Interviewer: The target is a C_GCAxxG_C_C family protein from Kiritimatiellota, possibly one domain of it.
Target sequence: MEPLKKTEQLIETGFFSDRDFNCAESVLAAANKTYGWELPHDALKLASGFGGGVGGQELLCGALSGGVMALGKLFVQDRAHESNLIKTIIQEYFDLFEKEMGSNECAPLKEMHRTESEGCLQVIQASTRCLDRIVEKYQAQLNGS
Starting antibody, heavy-chain then light-chain variable domain: VH: QVQLTESGPGLVAPSQSLSITCTVSGFSVNSEVMHWVRQPPGKGLEWLVVIAGNGNTKYNSALKSRLSISKDNSKSQVFLKMNSLQTDDTAMYYCARMMYMDYWGQGTTLTVSS VL: DIELTQSPATLSVTPGDSVSLSCRASQSISKRLHWYQQKSHESPRLLIKYISQSLSGIPSRFSGSGSGTDFTLSINSVETEDFGMYFCQQSLSFPLTFGGGTKLEIK

Computed backbone of the complex, before any changes:
């Protein structure tokens, strides 16, 4: 059993802030490295559109979108309707994040947590912290672990 | 079960400062957003301040210079400090959690009077 | 700041009537609108979050609807325990703001 802060610890190094990644790209890339997926670059580009709350619209938090992609890869064996597991996992992930950070939408999250020096780093950190907690809780159901 | 309980001095003279405490149980103040909200007698609700689980805060700008919020996770407590009290600060003071405030304390009355 | 305007200020009804309480926002607040009940000498009680999501333990006669800037709390067949104050609240933007309230009272 690895420590609770596996993916969050990678984000804390500042590694992804130097790569001009948006929040969704940062979370997915951190999970990709943490779990050794070696996703091709084209797969990582699937996250790019979710930045700024889905294309800059300040809607759903991009860091949460990246976490949703990571949790899908971790817990879906074949397809969404194979069980209710992935839906339950995502609902709990969003509940944990909203409780800690106050919202799941980009606008209020930026207003409360964004800084000029770090951007949305604290939002990304919270997203990966919640991701790690979910993975620990559901470890027995991990896909192809 | 979730529970919030406010405590404070009750009566305070004008120009003084005070601290009001919210004691919680059933959850961690490190994992949930906490608010202070006040209600003057016979009037509506006014949001004052929020502290997130990570410690970040946001203040109502109308009161920002007089307010501070802090927390002590080991005691499961959130604190509101107010400076330069005036009679129109007389109100019921509530703590609540979450942005849609699913749990509220029972409130503590502050009266600012000579 | 996002201003919430509730109307009417007072609504006098007989138990059994169905009523609608209005909340209008000064700008779009998406789905970030919540409804509270406050009885005399009590703390506010969350009834509905995100326009229409009922909380556990809230009677089914309470329902919410609306979008954007115009929101409604409906009470189907008002009961005597429903009399009191009702507030809307937005959570999209800081400062968080509450409406001025609607008093539901017996006719």
């Amino acid at each position: 059993m690895e420590p609770l802060k596996k993916t969050e610890q990678l984000i804390e190094t500042g590694f992804f802030s130097d790569r001009d990644f948006n929040c969704a790209e940062s979370v997915l890339a951190a999970a990709n490295k943490t779990y050794g997926w070696e996703l091709p670059h084209d797969a990582l580009k699937l996250a790019s559109g979710f930045g700024g709350g889905v294309g800059g619209q300040e809607l759903l938090c991009g860091a949460l979108s990246g976490g949703v992609m990571a949790l899908g890869k971790l817990f879906v064996q074949d397809r969404a309707h194979e069980s209710n597991l992935i839906k339950t996992i995502i609902q709990e992930y969003f509940d944990l994040f909203e409780k800690e950070m106050g919202s799941n939408e980009c606008a209020p999250l930026k207003e409360m947590h964004r800084t000029e020096s770090e951007g949305c780093l604290q939002v990304i950190q919270a997203s990966t912290r919640c991701l790690d907690r979910i993975v620990e809780k559901y470890q027995a159901q991990l896909n192809g672990s | 079960q979730v529970q919030l309980t406010e405590s404070g001095p009750g009566l305070v003279a004008p120009s003084q400062s005070l601290s009001i405490t919210c004691t919680v149980s059933g959850f961690s103040v490190n994992s949930e957003v906490m608010h202070w909200v006040r209600q003057p007698p016979g009037k509506g609700l006014e949001w004052l301040v929020v502290i997130a689980g990570n410690g970040n805060t946001k203040y109502n700008s109308a009161l920002k210079s007089r307010l501070s919020i802090s927390k002590d996770n080991s005691k499961s407590q959130v604190f509101l400090k107010m400076n330069s009290l005036q009679t129109d600060d007389t109100a019921m003071y509530y703590c609540a959690r979450m942005m849609y405030m699913d749990y509220w304390g029972q409130g503590t009355t502050l009266t600012v009077s000579s | 700041d996002i201003e919430l305007t509730q109307s009417p200020a007072t609504l006098s009804v007989t138990p059994g009537d169905s009523v609608s309480l209005s909340c209008r926002a000064s700008q779009s607040i998406s789905k970030r609108l919540h409804w509270y009940q406050q009885k005399s000498h009590e703390s506010p009680r969350l009834l509905i979050k995100y326009i229409s999501q009922s909380l556990s333990g809230i009677p089914s006669r309470f329902s919410g609807s609306g979008s954007g800037t115009d929101f409604t709390l409906s009470i189907n067949s008002v009961e005597t325990e429903d009399f009191g104050m009702y507030f809307c609240q937005q959570s999209l933007s800081f400062p968080l703001t509450f409406g001025g309230g609607t008093k539901l009272e017996i006719k």
All structures and all changes in binding discussed here are computed predictions, not measurements. Numbering residues sequentially along each chain, what happens with heavy-chain E to G at position 32 together with heavy-chain Y to E at position 100?

Designer: Predicted binding is greatly reduced, so the starting design remains the running best. In that design, E32 in CDR-H1 lies against target K99, while Y100 in CDR-H3 only grazes target E98. The changed pair has no reliable modelled placement, so its new contacts can't be read. One plausible factor is charge, since E100 would bring a negative group near the target's own E98, but the two mutations can't be separated.

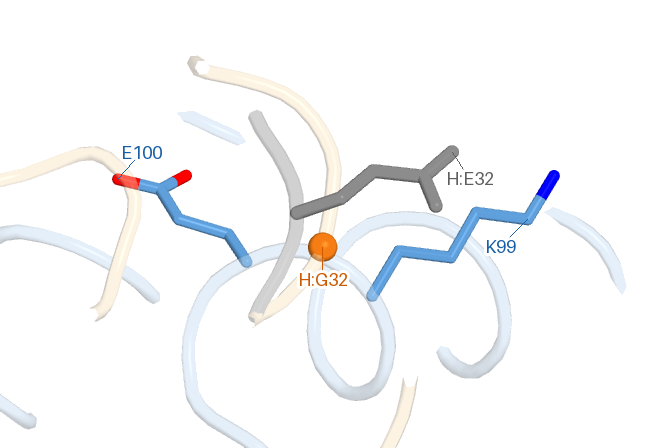
Heavy-chain E to G at position 32, laid onto the earlier design's pose, with the old side chain in gray, the new residue in orange and target K99 and E100 in blue. Dashes in these pictures mark polar contacts in a single prediction; the text goes by what most predictions agree on, which may be fewer bonds.

Interviewer: Turn to the light chain's CDR-L3: L to G at position 92 with F to D at position 94.

Designer: Predicted binding is reduced, and neither mutation is kept. Before the change, F94 rests on target E111 and M112, and L92 makes slight contact with target E105 and P108. Again the model offers no trustworthy pose afterward. Aspartate is a likely poor fit at 94, being charged where a nonpolar ring met M112 and negative beside E111, though the loss of L92 may matter too.

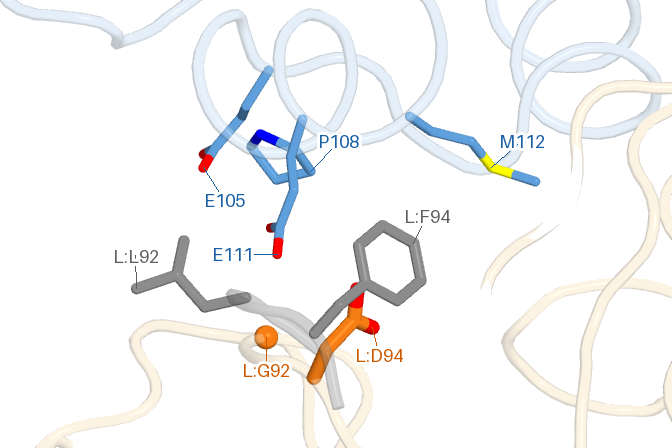
Light-chain F to D at position 94 and L to G at position 92, with target E105, P108, E111 and M112.

Interviewer: And heavy-chain G to L at position 53, paired with light-chain L to Q at position 92?

Designer: This pair greatly reduces predicted binding, and the starting design stays in place. G53, in CDR-H2, shares a backbone-to-backbone hydrogen bond with target E100; L92 has only its slight contacts with E105 and P108. No dependable pose emerges for the variant. Leucine's added bulk may be hard to accommodate where glycine sits so close to the target, but the trial doesn't isolate it.

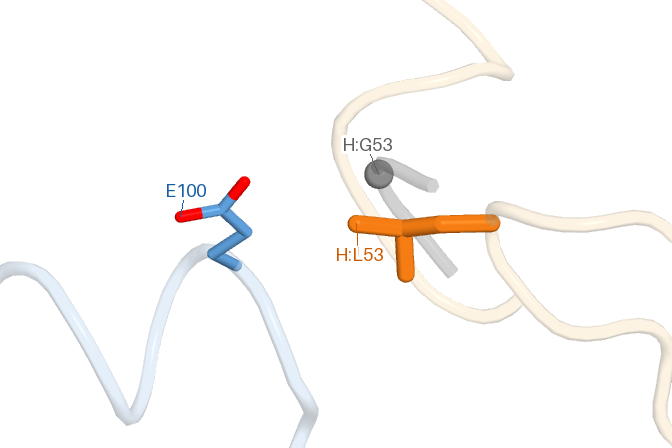
Heavy-chain G to L at position 53, beside target E100.

Interviewer: What about heavy-chain Y to D at position 100 with light-chain F to L at position 94?

Designer: Predicted binding is essentially unchanged, and the pair isn't carried forward. D100 has no lasting target contact, replacing a tyrosine that had little. L94 still rests on target E111 and adds a hydrogen bond to it from its own backbone, but no longer covers M112. Heavy-chain K58 shifts from E111 to M112, and light-chain R32 gains a hydrogen bond to target S103. Leucine probably serves at 94 because it remains nonpolar.

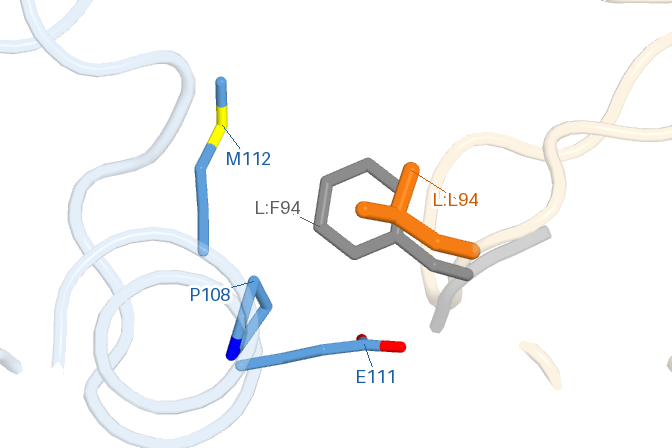
Light-chain F to L at position 94, with target P108, E111 and M112.

Interviewer: Now two heavy-chain mutations, N to S at position 56 and M to N at position 99.

Designer: Together they reduce predicted binding, so both are dropped. N56 in CDR-H2 hydrogen-bonds to target H113 and Q122, while M99 in CDR-H3 sits against target G102. The variant's pose is too uncertain to show what replaces those contacts. Serine is shorter than asparagine and may not sustain both hydrogen bonds; the swap at 99 could equally contribute.

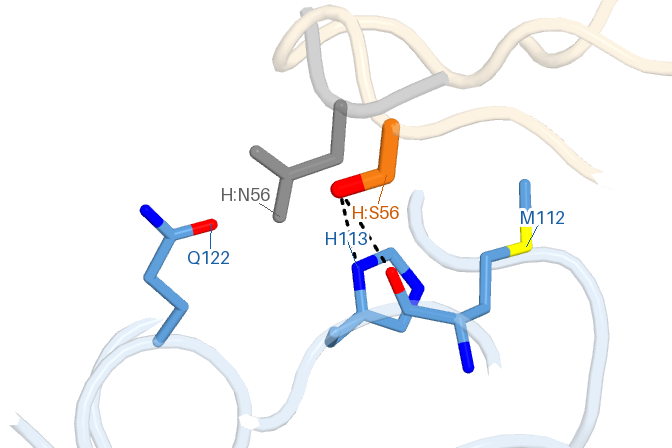
Heavy-chain N to S at position 56, with target M112, H113 and Q122.

Interviewer: Consider heavy-chain V to I at position 33 alongside light-chain F to Y at position 94.

Designer: Predicted binding is unchanged, and the running best stands. V33, in CDR-H1, has a backbone-to-backbone hydrogen bond with target K99 and rests its side chain on M101. I33 keeps that hydrogen bond but leans on M112 instead. Y94 covers the same E111 and M112 as phenylalanine did, and heavy-chain N56 also comes to rest on M112. Both replacements preserve the general character of the originals, a branched nonpolar side chain and an aromatic ring, which likely explains the tie.

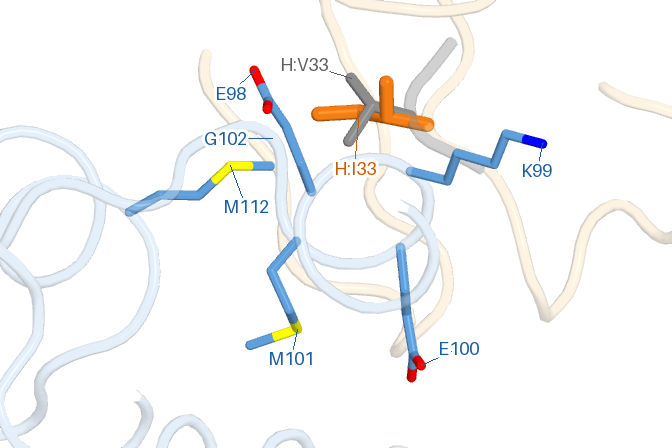
Heavy-chain V to I at position 33, with target E98, K99, E100, M101, G102 and M112.

Interviewer: Next, heavy-chain S to D at position 31 and light-chain S to R at position 93.

Designer: Predicted binding is improved, and this design becomes the running best. S31 in CDR-H1 had a backbone-to-backbone hydrogen bond with target E100; D31 retains it and adds a salt bridge with target R133. In CDR-L3, S93 had only a faint contact with E111, whereas R93 forms a salt bridge with target E58. Each new side chain meets an opposite charge, a reasonable explanation for the gain, but their shares are unknown.

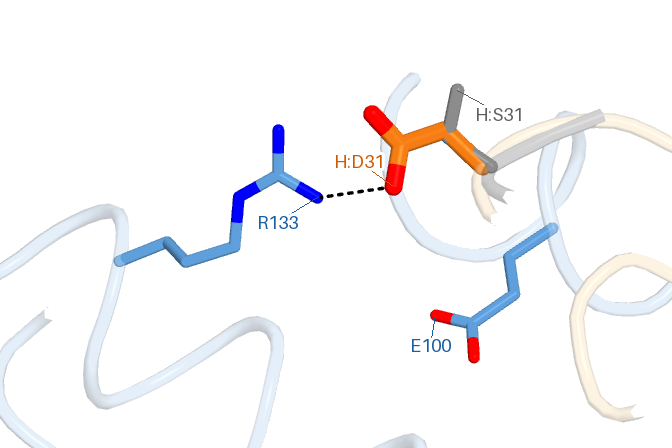
Heavy-chain S to D at position 31, with target E100 and R133.

Interviewer: On that new background, try heavy-chain G to H at position 53 and M to L at position 99.

Designer: Predicted binding is greatly reduced, and the running best is retained. G53 still has its backbone pairing with target E100 beforehand, and M99 still sits against G102. Afterward there is no pose firm enough to interpret. As with leucine earlier, histidine puts a much larger side chain at 53, so crowding is a fair suspicion. Leucine at 99 is a milder change, yet it can't be cleared by this trial.

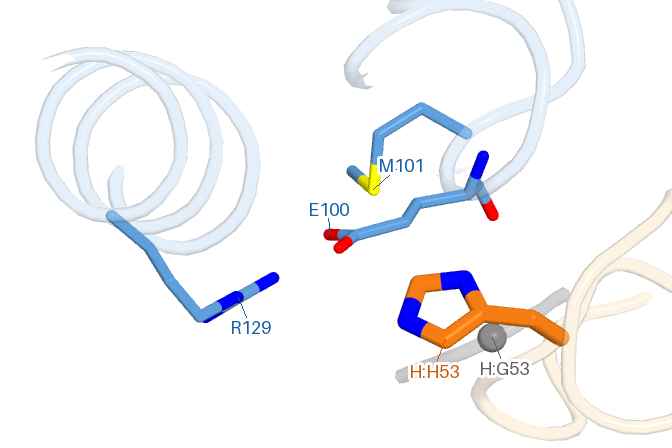
Heavy-chain G to H at position 53, with target E100, M101 and R129.

Interviewer: Then both chains at position 32: heavy-chain E to Y and light-chain R to K.

Designer: That improves predicted binding, and the pair joins the running best. Heavy-chain Y32 lies against target K99, just as E32 did. Light-chain R32, in CDR-L1, had a salt bridge with target E105 and rested on it; K32 still rests there but trades the salt bridge for a hydrogen bond to N104. Light-chain F94 also reaches P108. Tyrosine's broad aromatic ring may suit K99 better than glutamate, though the contacts don't settle which mutation helps.

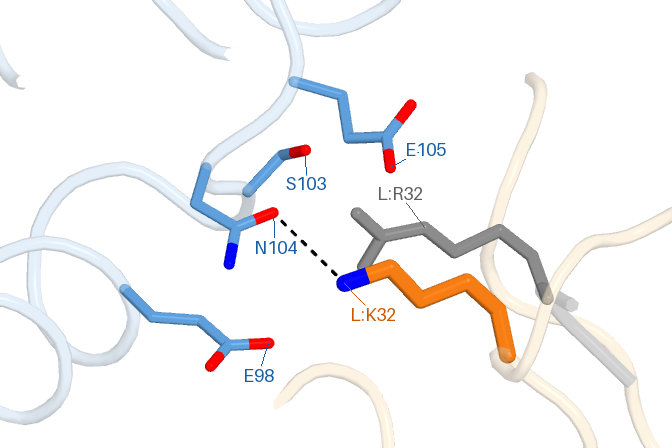
Light-chain R to K at position 32, with target E98, S103, N104 and E105.

Interviewer: What if heavy-chain position 31 goes back from D to S, while V becomes A at position 33?

Designer: Predicted binding is reduced, and D31 and V33 stay. S31 holds the same backbone hydrogen bond with target E100 that D31 has in the running best, where the model no longer lists the bridge to R133. A33 keeps its backbone pairing with K99 but loses valine's contact with M101 and G102. Alanine's smaller nonpolar surface is a likely contributor, with the reversion at 31 still a possible one.

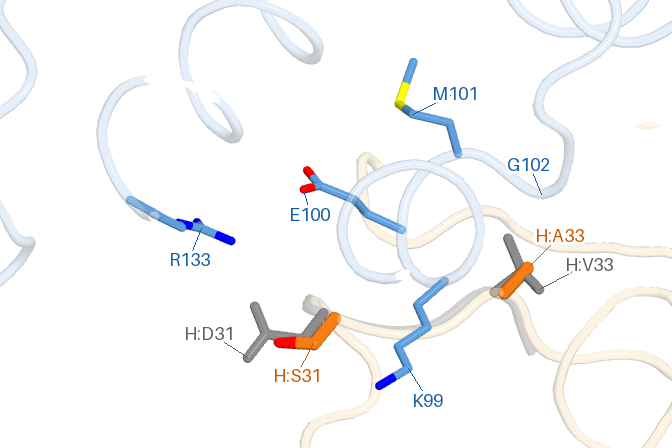
Heavy-chain V to A at position 33 and D to S at position 31, with target K99, E100, M101, G102 and R133.

Interviewer: Suppose heavy-chain position 33 goes from V to G, with light-chain S to T at position 30.

Designer: Predicted binding is again reduced, and neither mutation is adopted. G33 keeps the backbone pairing with target K99 but, lacking a side chain, gives up M101 and G102. T30 in CDR-L1 gains a hydrogen bond to target E105, which S30 only grazed, and F94 gains one to E111 through its backbone. Those additions evidently don't make up the deficit, and the missing nonpolar contact at 33 is the likeliest cause.

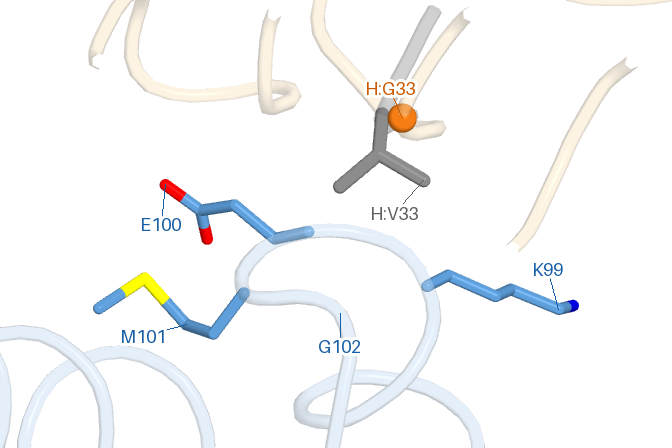
Heavy-chain V to G at position 33, with target K99, E100, M101 and G102.

Interviewer: Here is a single mutation: heavy-chain M to R at position 98.

Designer: Predicted binding is improved, and R98 enters the running best. M98, in CDR-H3, rested on target K99. R98 still does, and adds a salt bridge with target D95. Light-chain K32 also gains a salt bridge with E98, while D31 loses its backbone hydrogen bond with E100 and F94 its contact with E111. With nothing else changed, the gain belongs to this mutation, most simply through arginine's positive charge meeting D95.

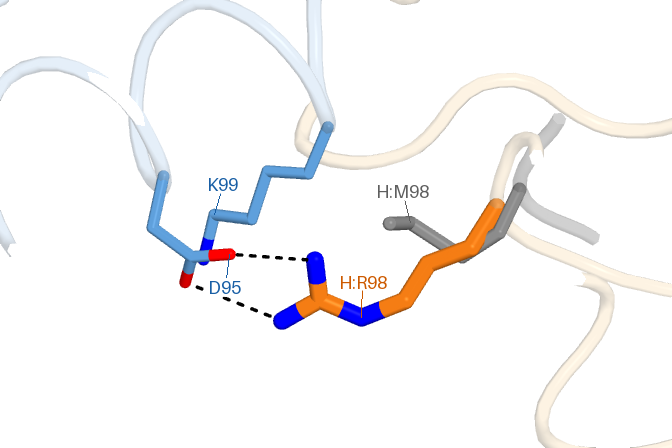
Heavy-chain M to R at position 98, with target D95 and K99.

Interviewer: And heavy-chain N to T at position 30 with K to A at position 58?

Designer: Predicted binding is unchanged, so the running best keeps N30 and K58. In CDR-H1, residue 30 brushes target E100 before and after. In CDR-H2, K58 has marginal contact with E111 and M112, and A58 has only a trace with M112. Light-chain F94 returns to E111. Neither original side chain was doing much in the model, so there was probably little to lose.

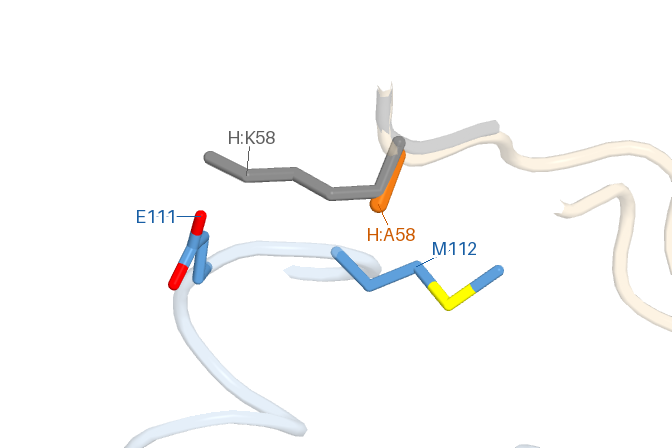
Heavy-chain K to A at position 58, with target E111 and M112.

Interviewer: Try heavy-chain V to A at position 33 again, this time with M to I at position 99.

Designer: Predicted binding is unchanged, and the pair is set aside. A33 keeps its backbone bond to target K99 but loses M101. I99 leaves G102, rests on E98 and S103, and makes a backbone hydrogen bond to E98. Nearby, heavy-chain A52 moves from M112 to M101 and R98 gains a salt bridge with E98. Light-chain K32 rests on E105 but gives up its E98 salt bridge and N104 hydrogen bond. Gains and losses may roughly cancel.

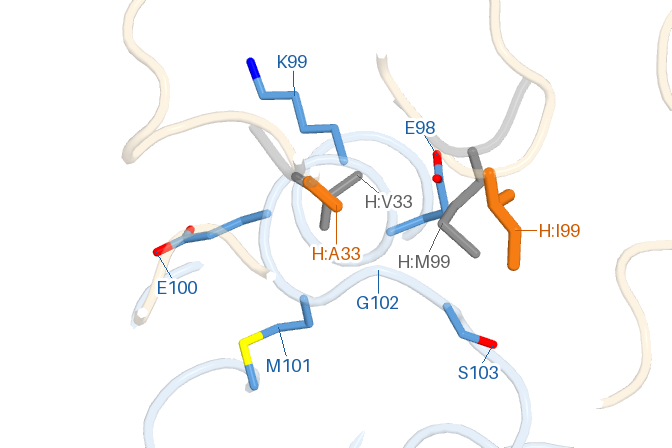
Heavy-chain V to A at position 33 and M to I at position 99, with target E98, K99, E100, M101, G102 and S103.

Interviewer: How does M to I at position 99 do beside K to A at position 58, both heavy-chain?

Designer: Predicted binding is unchanged here too, and the running best stands. I99 rests on target E98 instead of G102, while A58 keeps a trace of contact with M112. V33 now reaches G102, and light-chain K32 swaps its salt bridge with E98 for one with E105, which it also rests against. Isoleucine, nonpolar like methionine, seems an acceptable substitute.

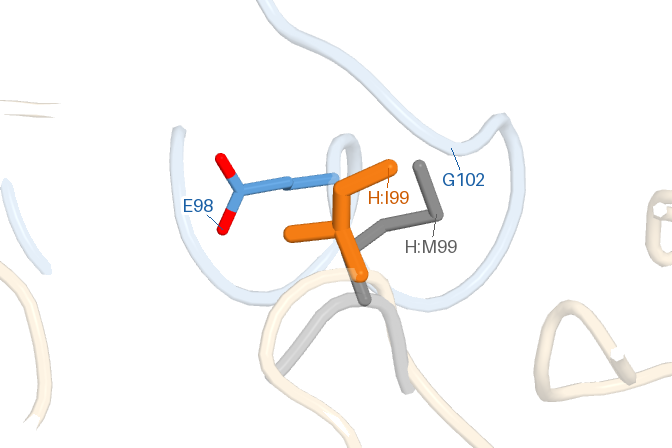
Heavy-chain M to I at position 99, with target E98 and G102.

Interviewer: Now heavy-chain V to A at position 33 by itself.

Designer: Predicted binding is reduced, and V33 stays. The backbone bond to target K99 survives, but the contact with M101 goes. The surrounding shifts match those seen when I99 was present: A52 moves to M101, R98 bridges to E98, and K32 loses E98 and N104 while resting on E105. This isolates the cost of alanine, probably from its smaller side chain, and hints that I99 had offset it.

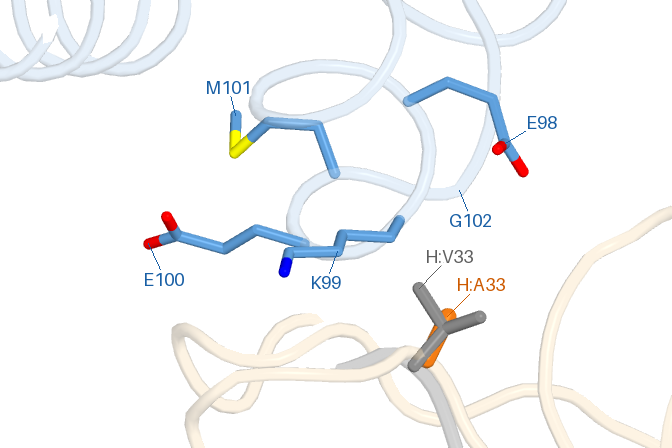
Heavy-chain V to A at position 33, with target E98, K99, E100, M101 and G102.

Interviewer: And the same V to A at position 33 with heavy-chain T to A at position 57?

Designer: Predicted binding is reduced, and the running best is kept. A33 once more holds the backbone bond to target K99 without touching M101. Residue 57, in CDR-H2, barely meets M112 as either threonine or alanine. R98 gains a bridge to E98 and M99 a backbone hydrogen bond to it, while A52 swaps M112 for M101 and K32 loses E98 and N104. The smaller residue at 33 is enough to account for the drop.

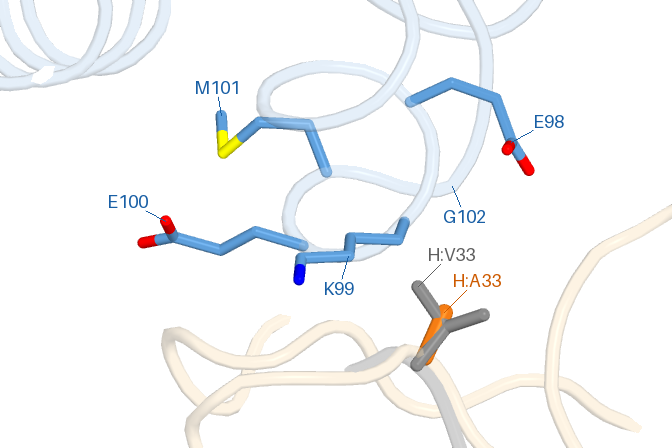
Heavy-chain V to A at position 33, with target E98, K99, E100, M101 and G102.

Interviewer: Which design finishes as the overall best?

Designer: The one that took in R98. It also carries D31 and Y32 in the heavy chain and K32 and R93 in the light chain, and its predicted binding is far better than the starting design's.
Final design, heavy-chain then light-chain: VH: QVQLTESGPGLVAPSQSLSITCTVSGFSVNDYVMHWVRQPPGKGLEWLVVIAGNGNTKYNSALKSRLSISKDNSKSQVFLKMNSLQTDDTAMYYCARRMYMDYWGQGTTLTVSS VL: DIELTQSPATLSVTPGDSVSLSCRASQSISKKLHWYQQKSHESPRLLIKYISQSLSGIPSRFSGSGSGTDFTLSINSVETEDFGMYFCQQSLRFPLTFGGGTKLEIK

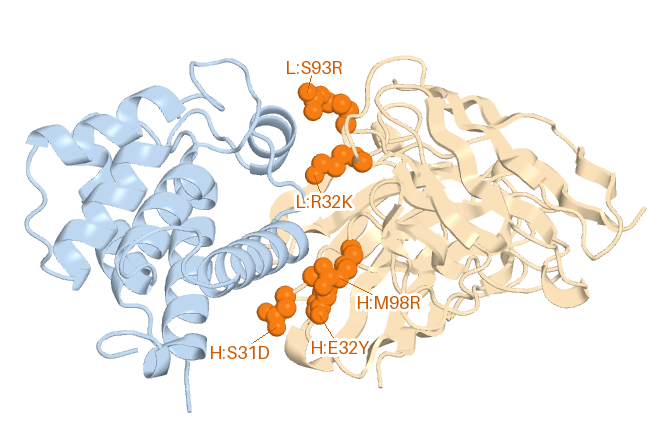
The whole final complex, target in pale blue and antibody in pale orange, with the side chains that differ from the start as orange spheres.

Interviewer: So what does this target want from a binder?

Designer: The predictions favor matching its charges while keeping a nonpolar core. The clearest lesson is heavy-chain 98, where arginine alone helps, facing target D95 and K99. Heavy-chain 33 needs a branched nonpolar side chain: valine and isoleucine hold up, alanine alone costs binding, and glycine fares poorly in company.

Heavy-chain Y32 against K99 and light-chain K32 near E98 and N104 are favored as a pair, as are heavy-chain D31 and light-chain R93, though the final model lists no contact for D31 or R93. Light-chain 94 accepts phenylalanine, tyrosine or leucine near P108, E111 and M112; aspartate appears only in a losing pair.

Heavy-chain 53 is best left as glycine beside E100, since both larger replacements coincide with large losses, albeit never alone. Keeping N56 for H113 and Q122 is prudent on similar, weaker evidence. At heavy-chain 99, methionine or isoleucine is the safer choice; asparagine and leucine occur only in losing pairs. Heavy-chain 58 tolerates alanine, so it offers room for change. Heavy-chain N54 and light-chain Y50 also hydrogen-bond to the target, but remain untested.